# Minibinder variants against a clostridial SleB domain-containing protein

The target was a cell wall hydrolase SleB domain-containing protein from Clostridia.

Target sequence: MLPGQVLRVTADKILPVNEEELRLIARVINAEARGESFIGKVAVGAVIVNRLRHPAFPKTVREVIFQCTNGIYEFTPVADGSINLEPDEDAFRAAELAVRGVDPTNGALFFYNPQTARDQWIRTLPVTVAIGNHVFAVNTVTNI

Starting binder: SLLDEYDALFDRYVAQYENGELTADEGIAKLDALFDLVQEQIVKTEGAGDKKAFYAYLELQAFIFTRIQKIKQ

All structures and binding changes were computed predictions, not laboratory measurements.

## Helices 1 and 3 against target R8, F38 and I39

The first variant combined L58M and L60Q in binder helix 3, where L58 rested on target F38 and L60 only grazed target R8. The binder carrying both was predicted to fall far short of the starting design, which remained the incumbent. It had no reliable placement on the target, and neither mutation could be blamed individually.

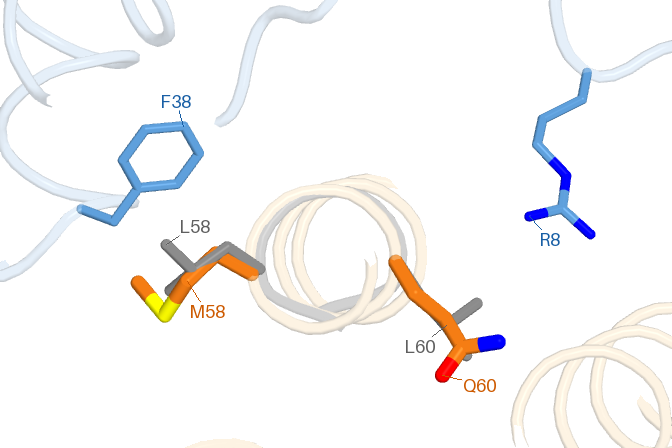
L58M and L60Q laid onto the earlier pose near target R8 and F38, with old side chains gray, new ones orange and target residues blue. These views use one predicted model apiece and draw its polar contacts as dashes; the description keeps to bonds found in a majority of the models.

D7E lengthened an acidic side chain in binder helix 1 that formed a salt bridge with target R8. Predicted binding went down sharply, and no dependable pose emerged. Since the charge was unchanged, the shorter reach of aspartate may have mattered.

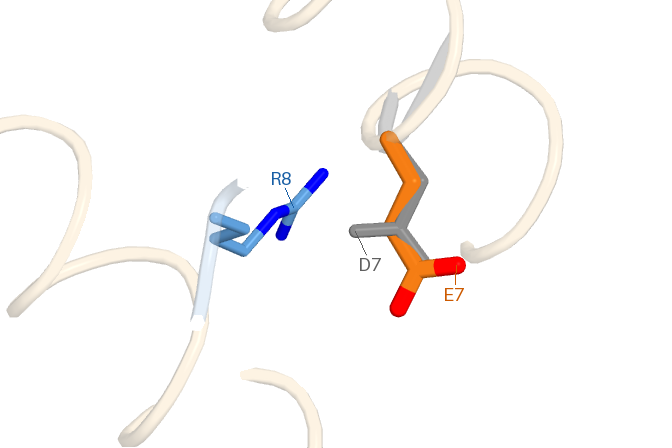
D7E laid onto the earlier pose beside target R8.

F65L and Q69R came together in helix 3. Binder F65 lay against target I39, P104, V129 and I131, while binder Q69 touched target V129 and made a backbone hydrogen bond with target N106. Incorporating the pair was predicted to reduce affinity greatly. The binding mode became uncertain, and either the lost ring or the added charge could have been responsible.

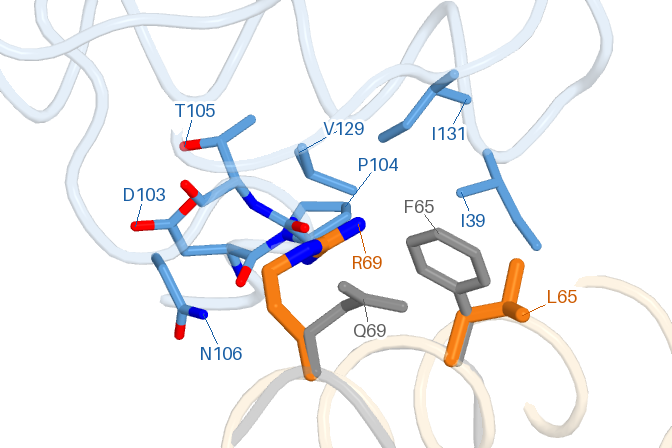
F65L and Q69R laid onto the earlier pose near target I39, P104, N106, V129 and I131.

The next variant paired D7E, at the salt bridge to target R8, with A62E, whose alanine brushed target I39, L97 and V102. It was predicted to underperform the incumbent badly, again without a credible pose. A charge would plausibly be unwelcome among those nonpolar residues, but D7E alone had already produced a large loss.

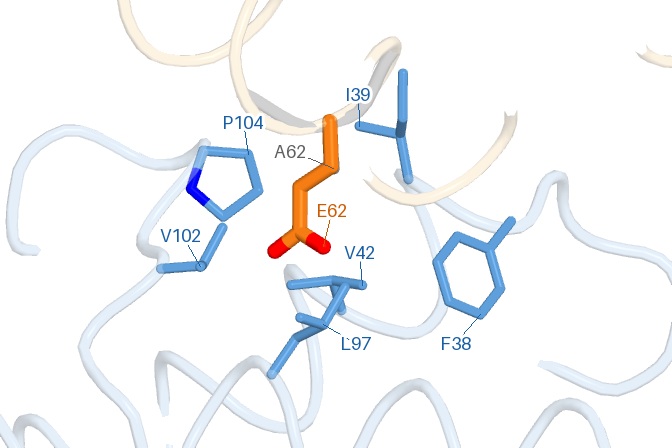
A62E laid onto the earlier pose near target F38, I39, L97 and V102.

## The patch around target P104

F65Q replaced the binder ring that spanned target I39, P104, V129 and I131. Predicted binding dropped steeply. The pose shifted, Q65 retained only target I39, and binder T66 lost its packing against target P104. A flexible polar amide was probably a poor cover for this hydrophobic patch.

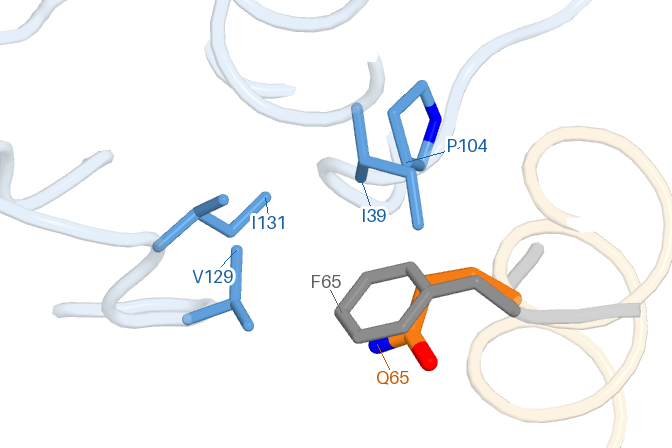
F65Q with target I39, P104, V129 and I131.

F63V and F65V shrank both the binder ring touching target R8, V9 and V102 and the one on the P104 patch. Incorporating them was expected to weaken affinity severely. No trustworthy complex was obtained, perhaps because so much nonpolar surface had gone, though the pair did not separate the two positions.

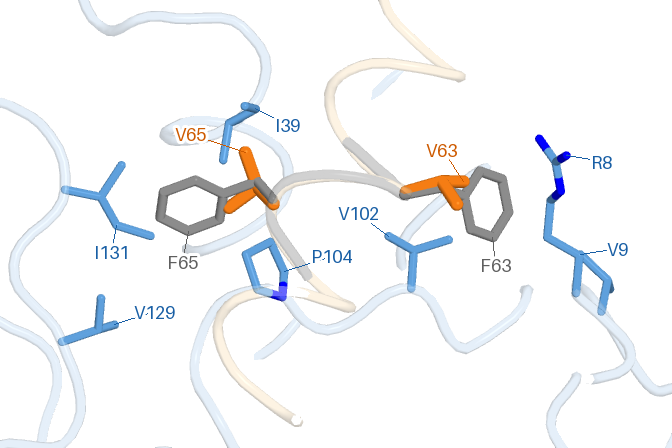
F63V and F65V laid onto the earlier pose near target R8, V9, I39, V102, P104, V129 and I131.

F65V was then tried alone, removing only the ring over target I39, P104, V129 and I131. This binder was predicted to trail the incumbent by a wide margin, and its position was again unresolved. Hydrophobicity alone seemed insufficient, as valine was probably too short to span the patch.

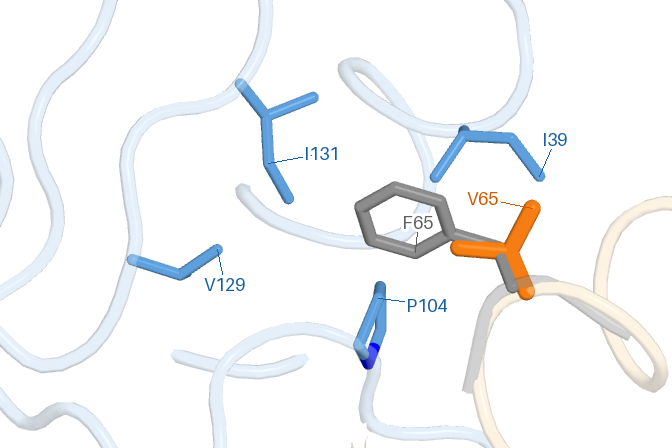
F65V with target I39, P104, V129 and I131.

D7F and T66S changed the binder's salt bridge partner for target R8 and a threonine nestled against target D103 and P104. Computed binding went far down. In a shifted pose, F7 merely grazed target Q5, and S66 skimmed target V102, D103 and P104. Binder F10 and F63 lost their packing with target R8, and binder Q69 with target V129. Losing the charge, the threonine methyl or both may have unseated the binder.

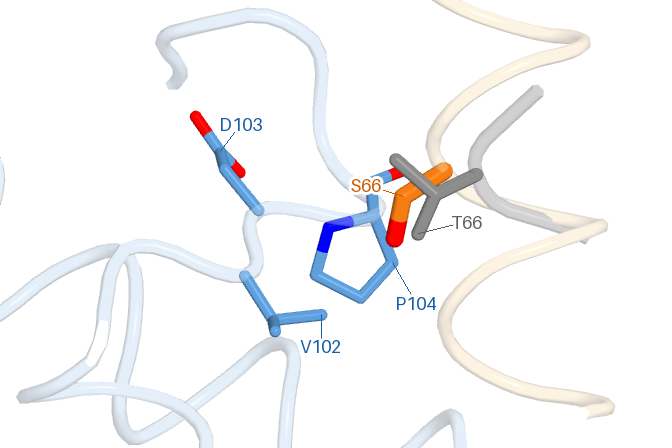
T66S with target V102, D103 and P104.

## Helix 3 from target R93 to N106

E59Y came with Q69L. Binder E59 had leaned on target L97, and binder Q69 had contacted target N106 and V129. Incorporating the pair was predicted to boost affinity, and this variant became the incumbent. Y59 reached target L2, F38, R93 and L97 and hydrogen bonded to R93. L69 gave up the hydrogen bond but touched target P104, T105, N106 and V129. Binder D7 also gained a backbone hydrogen bond with target R8, while binder Y55 and F63 added packing with target D90 and Q5, respectively. Tyrosine's ring and hydroxyl plausibly suited this mixed nonpolar and charged surface, although its contribution was not isolated.

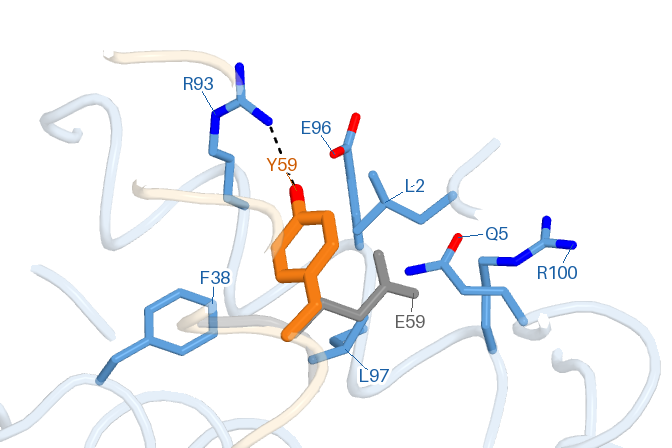
E59Y with target L2, Q5, F38, R93 and L97.

Q73M altered the binder's C-terminal residue, which in the incumbent both touched and hydrogen bonded to target N106. The binder carrying it was predicted to outperform the incumbent and replaced it. M73 kept the packing without the hydrogen bond, suggesting that the bond was dispensable, but the contacts did not explain the gain.

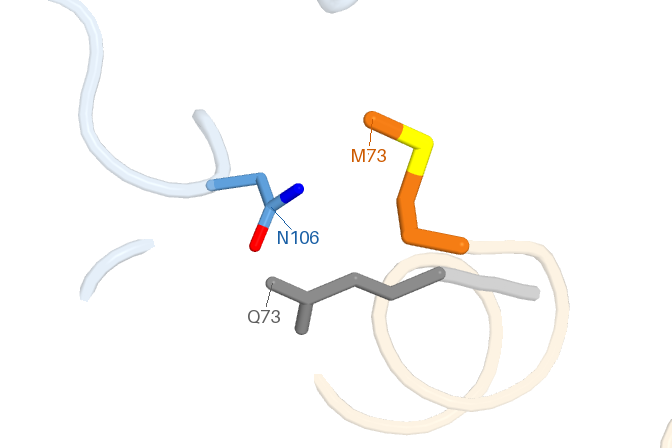
Q73M beside target N106.

A56E was combined with the reversion L69Q. Binder A56 made a backbone hydrogen bond with target Q5, and binder L69 now lay against target T105, N106 and V129. Predicted binding went up, and both mutations were carried forward. E56 kept the bond to target Q5, and Q69 recovered its backbone hydrogen bond with target N106 while still touching V129. Binder D7 lost some packing with target R8. The restored bond may have helped, but so might the new glutamate.

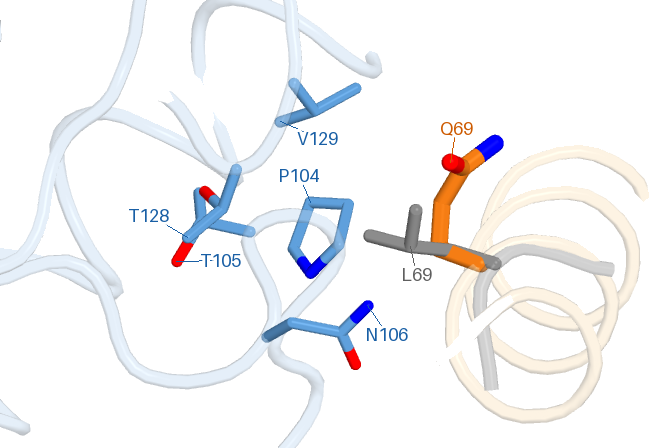
L69Q with target P104, T105, N106, T128 and V129.

F10L and Q69M changed a binder ring resting on target R8 and the glutamine contacting target N106 and V129. Incorporating both was predicted to cut affinity heavily. Yet L10 still met target R8, and M69 preserved both the backbone hydrogen bond and the packing. The contacts left the loss unexplained, and it could not be assigned to either mutation.

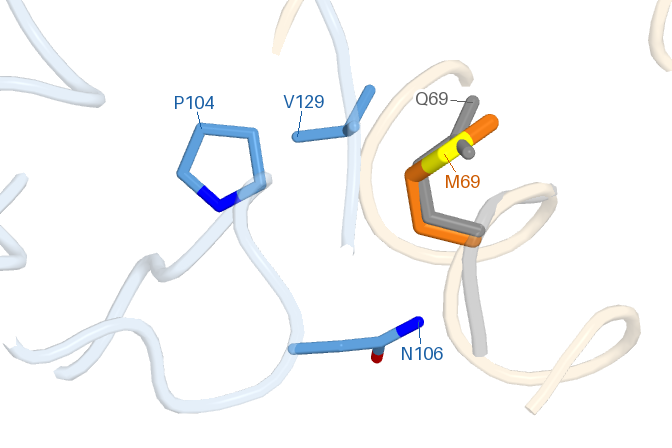
Q69M with target P104, N106 and V129.

Q69F alone put a ring in place of the binder amide beside target N106 and V129. This variant was predicted to bind far less well than the incumbent. F69 touched target T105, N106, T128 and V129 but made no hydrogen bond. Binder F63 gained contact with target L97, while binder T66 lost its packing with target D103. Since leucine had also lacked the bond in an improved variant, the ring's bulk may have been the greater problem.

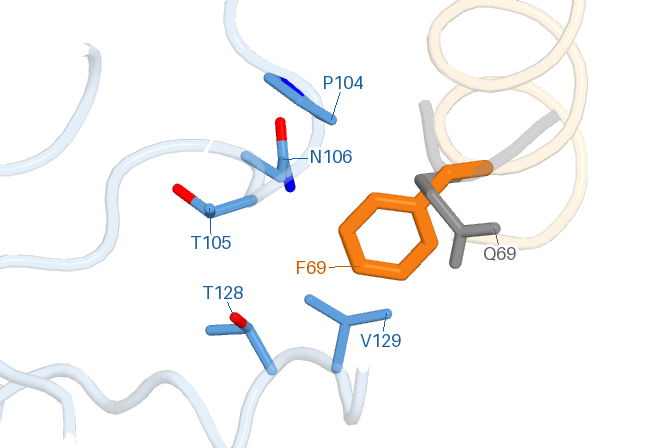
Q69F with target P104, T105, N106, T128 and V129.

## The aromatic and aliphatic contacts along helix 3

L58Y enlarged the binder residue resting on target F38. Predicted binding went down, and the incumbent stayed. Y58 still met target F38 but found no new partner, so its extra size and hydroxyl apparently offered no advantage.

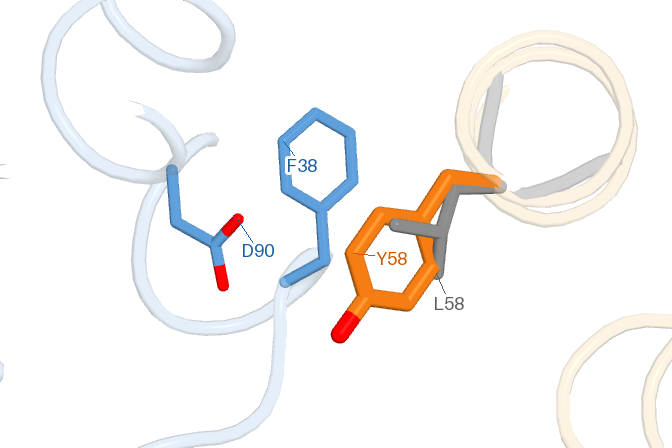
L58Y with target F38 and D90.

F10Q and Y55E replaced two binder aromatics. F10 lay on target R8, while Y55 covered target E89, D90 and R93 and hydrogen bonded to D90. Incorporating these mutations was expected to lower affinity drastically. Q10 hardly reached target R8, and E55 held only target R93, albeit with a salt bridge. Binder K51 came close to the like charge of R93, and binder Y59 lost its hydrogen bond to that arginine. Binder F63 and F65 lost target V102 and V129, respectively, though binder A62 gained target F38. The new salt bridge apparently could not compensate for the missing rings.

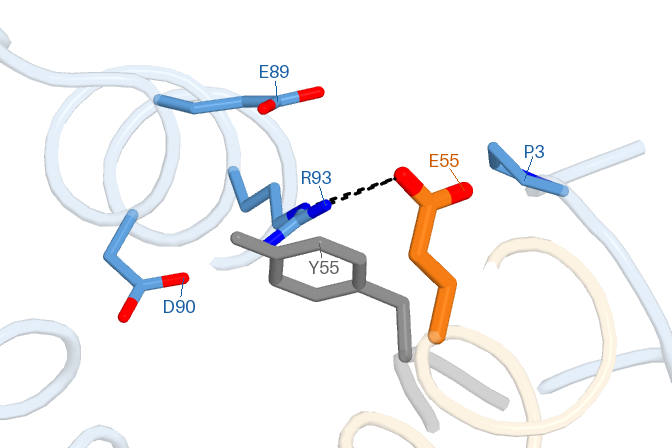
Y55E with target P3, E89, D90 and R93.

F65Y added a hydroxyl to the binder ring over target I39, P104, V129 and I131. The resulting binder was predicted to underperform the incumbent by a large margin. Y65 kept target I39, P104 and I131 but lost V129. Together with the glutamine and valine results, this suggested a need for a side chain both large and wholly nonpolar.

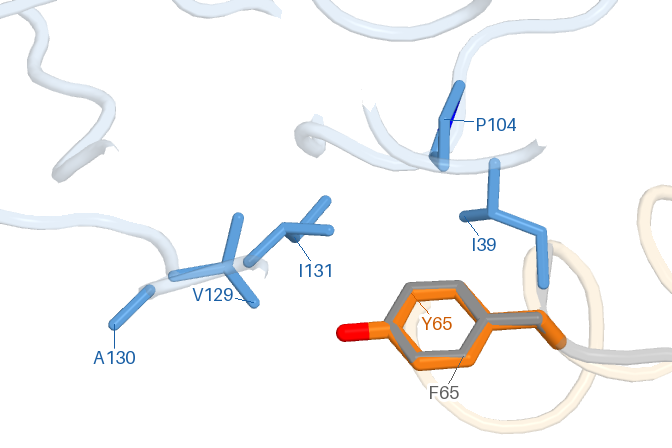
F65Y with target I39, P104, V129, A130 and I131.

L58V shortened the binder side chain against target F38. Computed binding fell, and the incumbent was retained. V58 still touched target F38, and binder D7 gained a hydrogen bond to target Q5, so the contacts gave no clear cause. With tyrosine also worse, leucine may have offered the best size and shape, and it favors helices more than valine does.

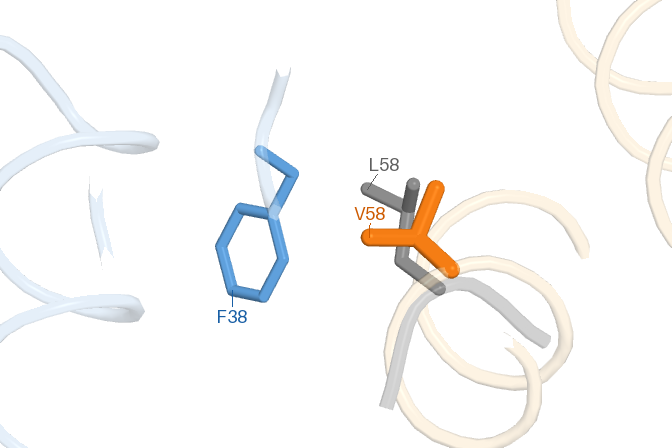
L58V beside target F38.

## The interface as a whole

The best design carried A56E, E59Y and Q73M, with Q69 restored. It was predicted to bind far better than the starting design, with a confidently modelled interface.

Final binder: SLLDEYDALFDRYVAQYENGELTADEGIAKLDALFDLVQEQIVKTEGAGDKKAFYEYLYLQAFIFTRIQKIKM

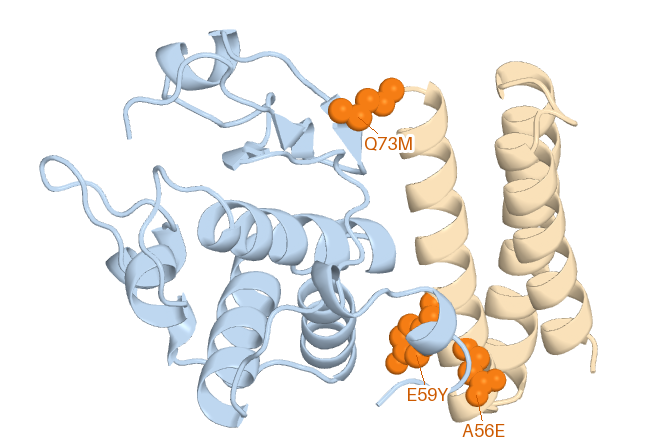
The final complex, with the target pale blue, the binder pale orange and side chains that differ from the start as orange spheres.

The predictions favored a binder whose helix 3 carried most of the interface. They favored phenylalanine at binder position 65 over target I39, P104, V129 and I131, leucine at 58 against target F38, and glutamine at 69 beside target N106. Methionine was preferred to glutamine at 73. In helix 1, aspartate was preferred at 7, pairing with target R8 alongside binder D11.

The best model also had binder Y55 and Y59 combining ring packing with hydrogen bonds to target D90 and R93, respectively. Binder F10 and F63 rested on target R8, and binder T66 on target D103 and P104. These residues, like binder E56, were examined only in paired mutations, so their individual value was less certain.

The predictions argued against smaller or more polar residues at binder position 65, even tyrosine, and against glutamate at 7, phenylalanine at 69, and tyrosine or valine at 58. Overall, they favored closely fitted nonpolar side chains bordered by well-placed polar contacts.